A glutamate projecting from a helix, beside a patch of leucine and phenylalanine side chains, was the most distinctive residue of this binding site. It belonged to the target, a DUF3489 domain-containing protein from Hyphomicrobiales, and the binder was a nanobody (VHH). Every structure here was generated by a model, and every effect on binding was predicted from those structures, not measured.

Target sequence: MAKPKPQPIADAAPATLTSRTTKQELVLSLLNRKEGASVEDIMKATSWQGHSVRGFFAGTVKKKLGFTLTSSRAEGEVRRYRIELRGAR

Starting nanobody: QVQLQESGGGLVQPGGSLRLSCAASGTIANINAMGWYRQAPGKERELVASIFRLGLAFYAESVEGRFTISRDNVKNTLYLQMNSLKPEDTAMYYCRDMDTQSWGQGTQVTVSS

Backbone model:
Amino acid sequence: MAKPKPQPIADAAPATLTSRTTKQELVLSLLNRKEGASVEDIMKATSWQGHSVRGFFAGTVKKKLGFTLTSSRAEGEVRRYRIELRGAR
Amino acid sequence: QVQLQESGGGLVQPGGSLRLSCAASGTIANINAMGWYRQAPGKERELVASIFRLGLAFYAESVEGRFTISRDNVKNTLYLQMNSLKPEDTAMYYCRDMDTQSWGQGTQVTVSS
């Protein structure tokens, strides 16, 4: 299923905010997969820079939402990140 | 401030079903993440399921496949459909706005024959 393409607008802070919210939920869905996602996977899917992906991991996923973010790397492969729920606090 | 009120708890036999509701009021428009938590006697409160505005949902492993979280953004109501209930699901269930960290008062679910 192809996802809708956003309409480009020369200016428009409101479109940027809507786009950011949609991209944040996309990132969470990628991290929820059994195989998780690499930073590179997320950059490709969102057009975010690597530092923005890592900032989202630290500031939103871990700190605001309180999810556990785990990672693993098989030899010769990129590091993959995955969300796990954590207890109430 | 968002105010949260749970309902729908009760006594049910093993294998039964319940549907919990959580009405959100106050500052309604911007709740991005909501969740259901539970606390059994003598245990710590645990996250059961969470859901985001566009419908992305996360579940604790112990309830996956049996519970379904949903939300109605028009009514600002969060739901938890609980099927195939087991005695270990017995707990006080709490609704939470995960953005503001606000809690409801809870609704008791008791699964017993």

Residues were numbered sequentially along each chain, without an antibody numbering scheme. At the start, the binder's Leu54 and Leu56 in CDR2 made backbone hydrogen bonds to that glutamate, target Glu25. Binder Phe52 and Phe58, with framework Leu47, covered the patch formed by target Leu28, Leu65, Phe67, Ile83 and Leu85. Each mutant was made from, and compared with, the best design so far, called the template.

## Asp99→Glu

Asp99→Glu, in CDR3, left the modelled interaction about as strong as before. The aspartate had rested against target Lys64, and the glutamate, one methylene longer, formed a salt bridge with it. Charge pairs on a protein surface must compete with water, which may be why this one brought no clear benefit. The starting design remained the template.

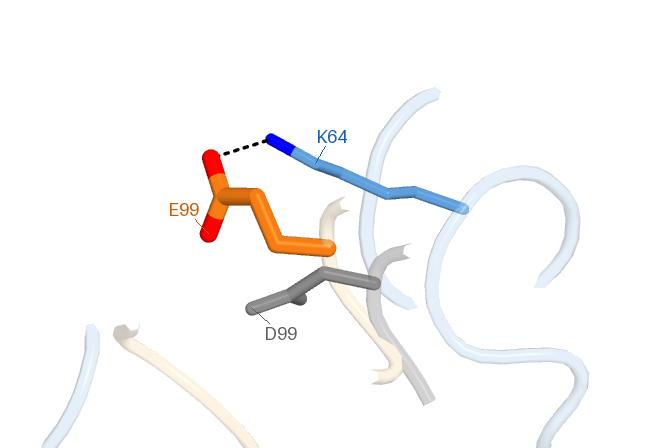
Asp99→Glu beside target Lys64, with the old side chain in gray, the new one in orange and the target in blue. Here and below, any dashes link polar atoms that lie close in one sampled model; the text counts only contacts that most of the models share.

## Leu54→Val

The CDR2 substitution Leu54→Val gave a poorer predicted binder and was dropped. Leucine had lain against target Glu25 while its backbone hydrogen-bonded to the same residue. The mutant could not be placed reliably on the target. Valine is shorter and branches next to the backbone, so it may have both reduced packing and disturbed the turn around the glutamate.

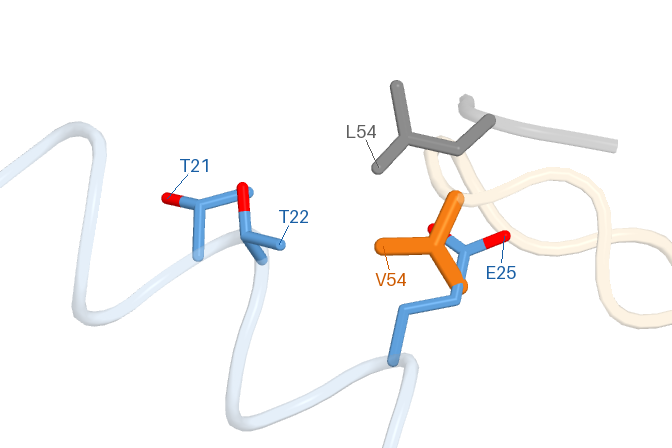
Leu54→Val laid onto the template's pose, near target Thr21, Thr22 and Glu25.

## Asn32→Phe

With Asn32→Phe in the binder's CDR1, the modelled interaction got stronger. The asparagine had made no consistent contact, whereas the phenylalanine settled against Thr21, Gln24 and Leu28 on the target helix. The ring probably helped by extending the buried nonpolar surface outward from Leu28. This mutant became the template.

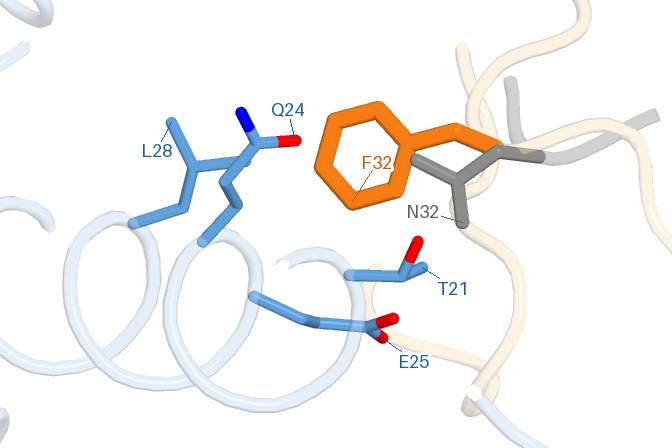
Asn32→Phe with target Thr21, Gln24, Glu25 and Leu28, the earlier binder laid onto the new pose.

## Phe52→Tyr

Phe52→Tyr, in CDR2, made a much poorer predicted binder. Phenylalanine had sat in the middle of the site, among target Glu25, Leu28, Leu65 and Phe67, and with tyrosine no dependable binding arrangement emerged. The only addition was a hydroxyl, which presumably lacked either room or a hydrogen-bonding partner in these mostly nonpolar surroundings.

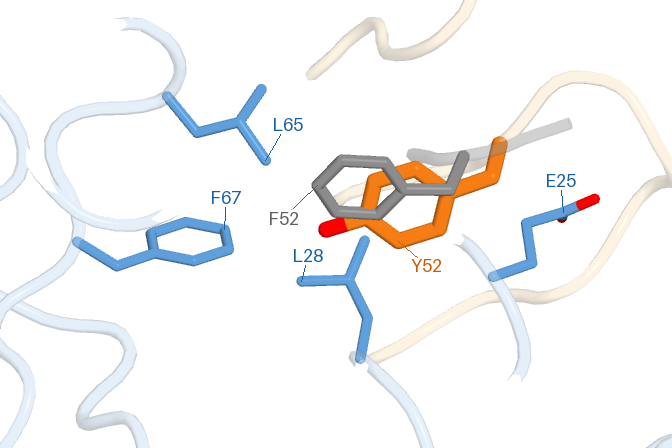
Phe52→Tyr among target Glu25, Leu28, Leu65 and Phe67.

## Met98→Arg

The modelled interaction weakened with Met98→Arg in CDR3. Arginine kept methionine's contact with target Leu65 and added a hydrogen bond to its backbone. Elsewhere, binder Tyr37 and Arg96 gained hydrogen bonds to the backbone of target Arg89, and binder Glu61 formed a salt bridge with target Arg86. These gains did not explain the result, although the cost of stripping water from polar groups may have outweighed them. Methionine stayed.

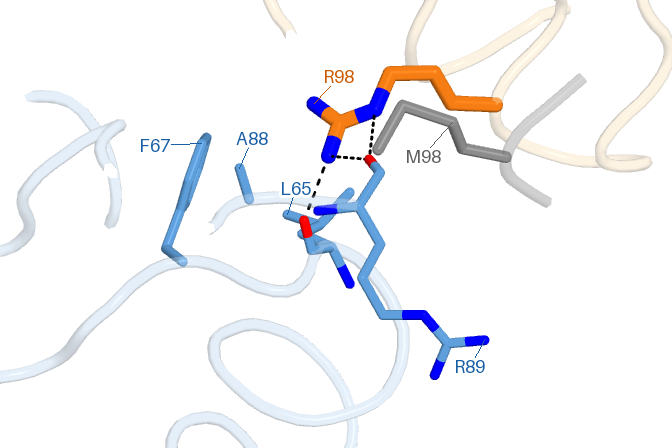
Met98→Arg with target Leu65, Phe67, Ala88 and Arg89.

## Tyr59→Asp

Tyr59→Asp, at the end of CDR2, produced a poorer predicted binder. Both side chains only grazed target Leu85, so the contacts offered no explanation. The tyrosine may have mattered for supporting the nanobody's own structure next to Phe58, and it was retained.

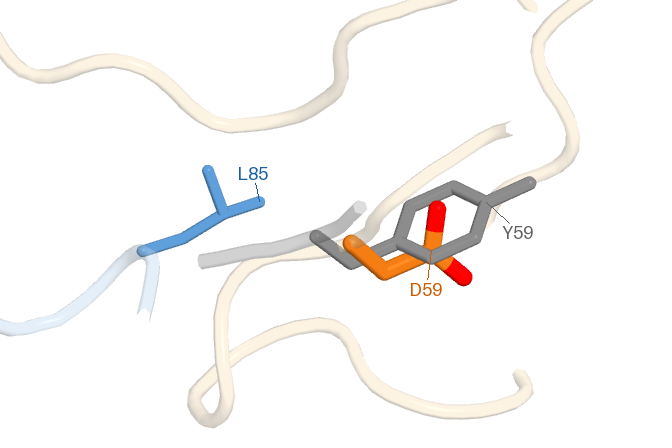
Tyr59→Asp near target Leu85.

## Leu56→Arg

Leu56→Arg in CDR2 weakened the modelled interaction. Leucine had stretched across target Glu25, Leu28 and Ser29, with its backbone hydrogen-bonded to Glu25, but the mutant's position on the target was uncertain. An arginine near a glutamate can look attractive on paper. Here, a nonpolar side chain lying along the helix seemed to be worth more than a possible charge pair.

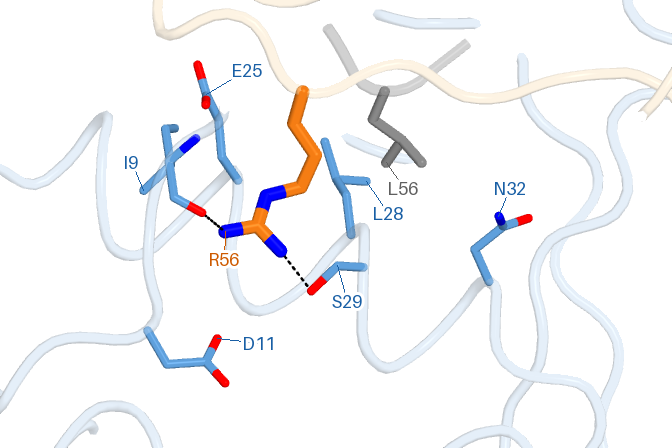
Leu56→Arg with the target's Glu25, Leu28, Ser29 and Asn32.

## Phe32→Pro

The CDR1 mutant Phe32→Pro was a poorer predicted binder than the template. The ring's contacts with target Thr21, Gln24 and Leu28 disappeared, and proline made no lasting ones of its own. Proline also restricts the backbone, but its short reach alone could have accounted for the loss.

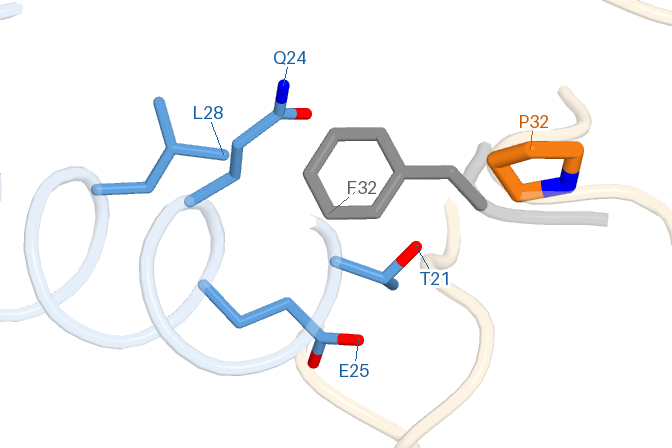
Phe32→Pro opposite target Thr21, Gln24, Glu25 and Leu28.

## Phe52→Trp

After Phe52→Trp in CDR2, the modelled interaction was far weaker. Where phenylalanine had fitted between Glu25 and Leu28 on one side of the target site and Leu65 and Phe67 on the other, tryptophan yielded no trustworthy complex. Together with the tyrosine result, this suggested a space that could not accept a larger aromatic group.

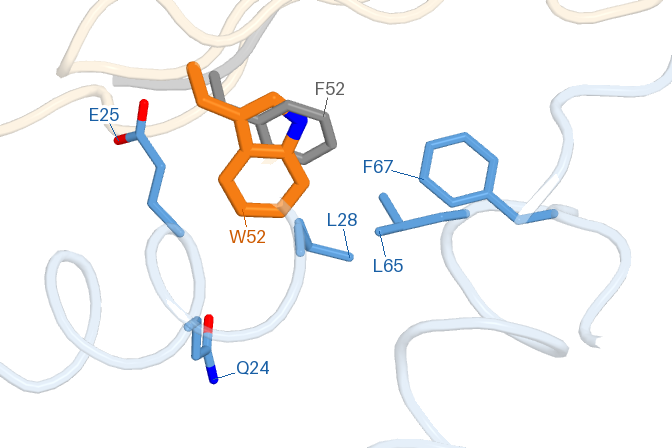
Phe52→Trp with target Gln24, Glu25, Leu28, Leu65 and Phe67.

## Ser50→Glu

A poorer predicted binder came from Ser50→Glu, at the beginning of CDR2. Serine had only brushed target Phe67. Glutamate reached target Leu65 instead, and binder Leu47 lost its contact with Phe67. A carboxylate is costly to bury against a hydrophobic patch, and its extra length may also have unsettled the neighboring packing.

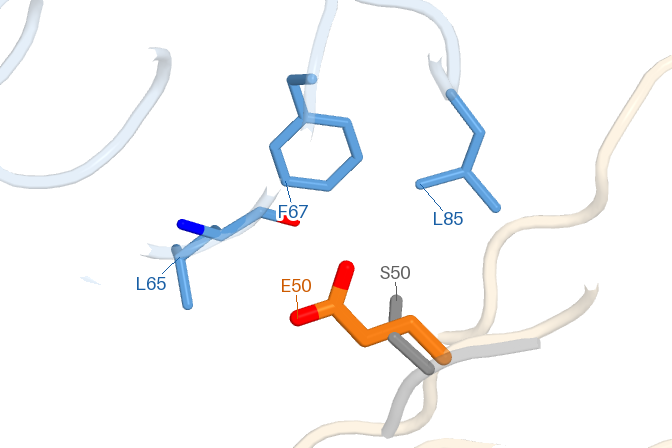
Ser50→Glu near target Leu65, Phe67 and Leu85.

## Ser50→Tyr

Ser50→Tyr, at the same position, weakened the modelled interaction greatly. Serine's faint contact with target Phe67 might have suggested room for an aromatic partner, yet this mutant found no convincing placement. The likeliest reading was that the gap was narrow and a bulky residue held the surfaces apart. The template kept its serine.

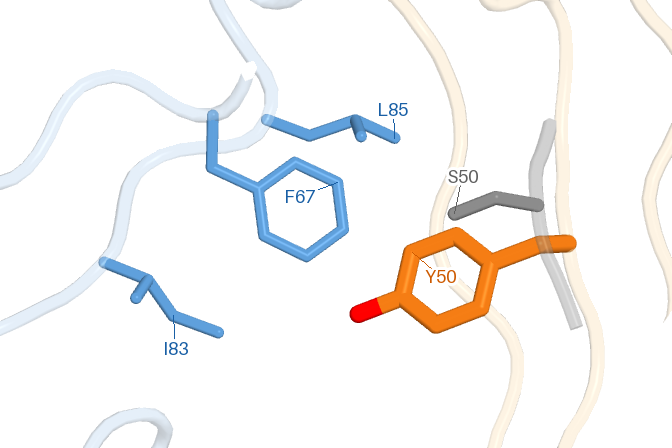
Ser50→Tyr with target Phe67, Ile83 and Leu85.

## Phe52→Ile

Phe52→Ile in CDR2 resulted in a poorer predicted binder. Isoleucine still touched target Leu28, Leu65 and Phe67 but no longer Glu25, and the nanobody shifted. Binder Ser50 gained a hydrogen bond to the backbone of target Leu65, Arg53 a salt bridge to target Glu25, and Leu54 a contact with target Ser29.

In exchange, binder Leu54 lost its backbone hydrogen bond to Glu25, and Leu47 came away from target Phe67 and Leu85. Hydrophobicity alone was apparently not enough, perhaps because a side chain branched next to the backbone had the wrong shape for this space.

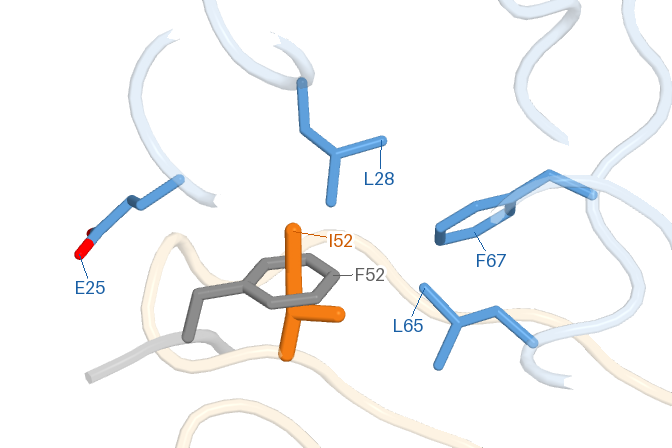
Phe52→Ile amid target Glu25, Leu28, Leu65 and Phe67.

## Phe52→Thr

With Phe52→Thr, the modelled interaction again got weaker. Threonine touched target Glu25 and hydrogen-bonded to it, but gave up the contacts with Leu28, Leu65 and Phe67. Binder Gly55 and Leu56 also lost their backbone hydrogen bonds to Glu25, and Leu56 no longer lay against it. The new bond seemed poor compensation for an uncovered hydrophobic patch and a loosened grip on the glutamate.

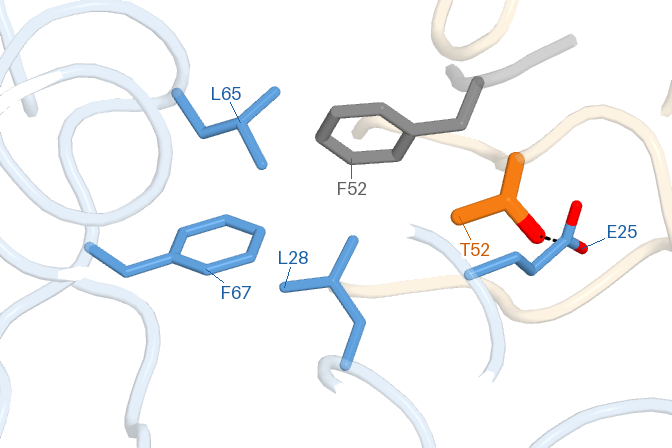
Phe52→Thr beside target Glu25, Leu28, Leu65 and Phe67.

## Phe52→Lys

The Phe52→Lys mutant was a far poorer predicted binder. No reliable complex replaced the one in which phenylalanine had met target Glu25, Leu28, Leu65 and Phe67. Lysine has a long, flexible hydrocarbon stem, but its charged tip was probably too costly to bury, even with a glutamate nearby.

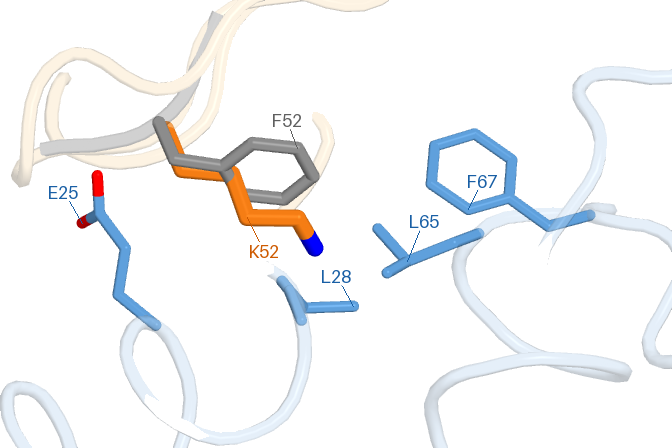
Phe52→Lys laid onto the template's pose, with target Glu25, Leu28, Leu65 and Phe67.

## Leu54→Val alongside Phe32

Leu54→Val was repeated, now on the template carrying Phe32, and the modelled interaction became much weaker. In this template the CDR2 leucine touched target Thr22 as well as Glu25, and kept its backbone hydrogen bond to the latter. The valine mutant once more could not be positioned with confidence. The larger penalty may have reflected leucine having more packing to lose.

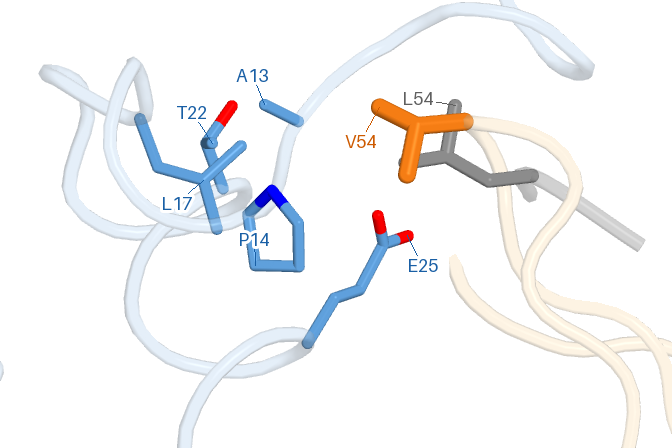
Leu54→Val with target Ala13, Pro14, Leu17, Thr22 and Glu25.

## Phe52→Met

Phe52→Met in CDR2 gave a better predicted binder. Methionine retained the contacts with target Glu25, Leu28 and Leu65 and lost the one with Phe67, so the contacts alone did not explain the gain. A plausible reason was fit: methionine is nonpolar, unbranched and flexible, without the bulk of tyrosine or tryptophan, the early branching of isoleucine or threonine, or the charge of lysine. The template now carried Asn32→Phe/Phe52→Met.

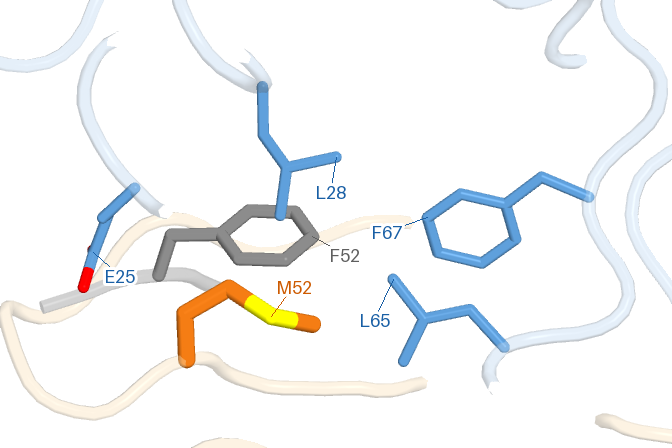
Phe52→Met among target Glu25, Leu28, Leu65 and Phe67.

## Phe32→Ser

Phe32→Ser in CDR1 made the modelled interaction weaker. Serine kept no regular contact where the ring had met target Thr21, Gln24 and Leu28. The nanobody also moved, and its Gly55 and Leu56 lost their backbone hydrogen bonds to target Glu25. The ring may therefore have helped hold CDR2 in place as well as covering the helix, and it stayed in the template.

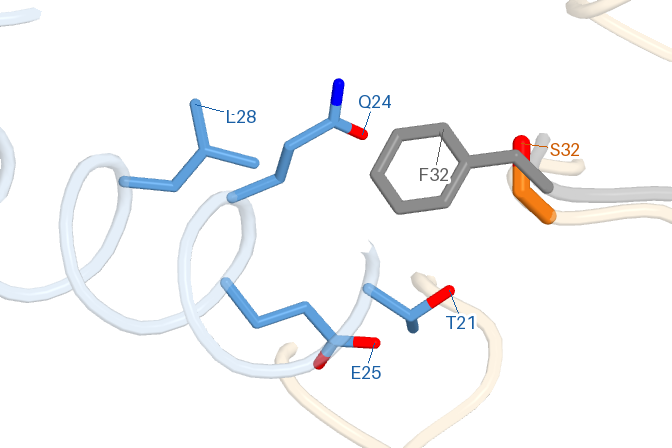
Phe32→Ser opposite target Thr21, Gln24, Glu25 and Leu28.

## Phe58→Ile

The CDR2 substitution Phe58→Ile produced a far better predicted binder. Isoleucine touched the same target residues as phenylalanine had: Asn32, Phe67, Ile83 and Leu85. The nanobody shifted, however, bringing its Ser50 against target Phe67 and taking its Arg53 off target Thr21. The smaller side chain may have let the binder sit more snugly on the hydrophobic patch, though such modest contact changes did not fully explain so large a gain. The substitution was kept.

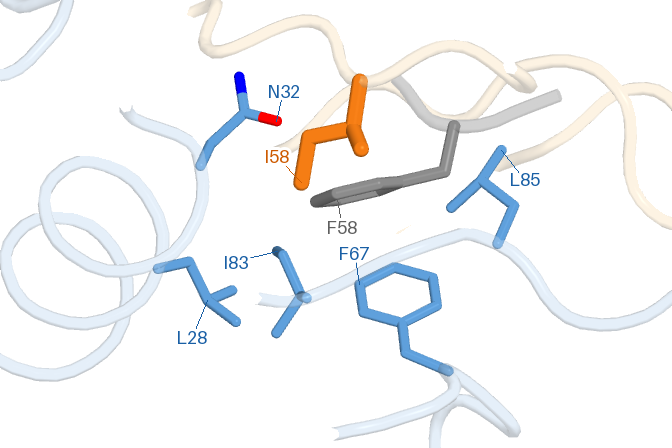
Phe58→Ile with the target's Leu28, Asn32, Phe67, Ile83 and Leu85.

## The best design and what the predictions favored

The best design overall carried Asn32→Phe/Phe52→Met/Phe58→Ile. It was a far better predicted binder than the starting nanobody, and its interface was modelled with confidence.

Final nanobody: QVQLQESGGGLVQPGGSLRLSCAASGTIANIFAMGWYRQAPGKERELVASIMRLGLAIYAESVEGRFTISRDNVKNTLYLQMNSLKPEDTAMYYCRDMDTQSWGQGTQVTVSS

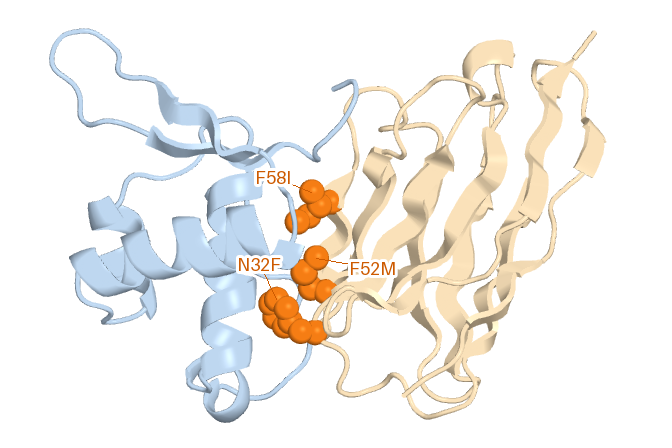
The whole final complex, with the target in pale blue, the binder in pale orange and the side chains of Asn32→Phe/Phe52→Met/Phe58→Ile as orange spheres.

The predictions favored a binder that held target Glu25 with its backbone and covered the adjoining surface with well-fitted nonpolar side chains. In the final model, the CDR2 stretch from Arg53 to Leu56 supplied the hydrogen bonds. Within it, leucine was preferred to valine at position 54 and to arginine at 56.

Around that anchor, the favored binder residues were a large ring at 32 to reach target Gln24 and Leu28, a flexible methionine at 52 against target Glu25 and Leu28, and a compact isoleucine at 58 over target Phe67, Ile83 and Leu85. Binder Leu47 and a small Ser50 completed the cover of Phe67. In CDR3, Met98 lay on target Leu65, while Asp99 and Gln101 engaged target Lys64; aspartate and glutamate had served about equally at 99.

The predictions argued against new charges at binder positions 50, 52, 56, 59 and 98, against a bulky ring at 50, against larger rings or early branching at 52, and against short side chains at 32. Extra hydrogen bonds and salt bridges were no guarantee of stronger predicted binding, and every substitution that improved it placed a hydrophobic side chain of suitable size and shape against the target.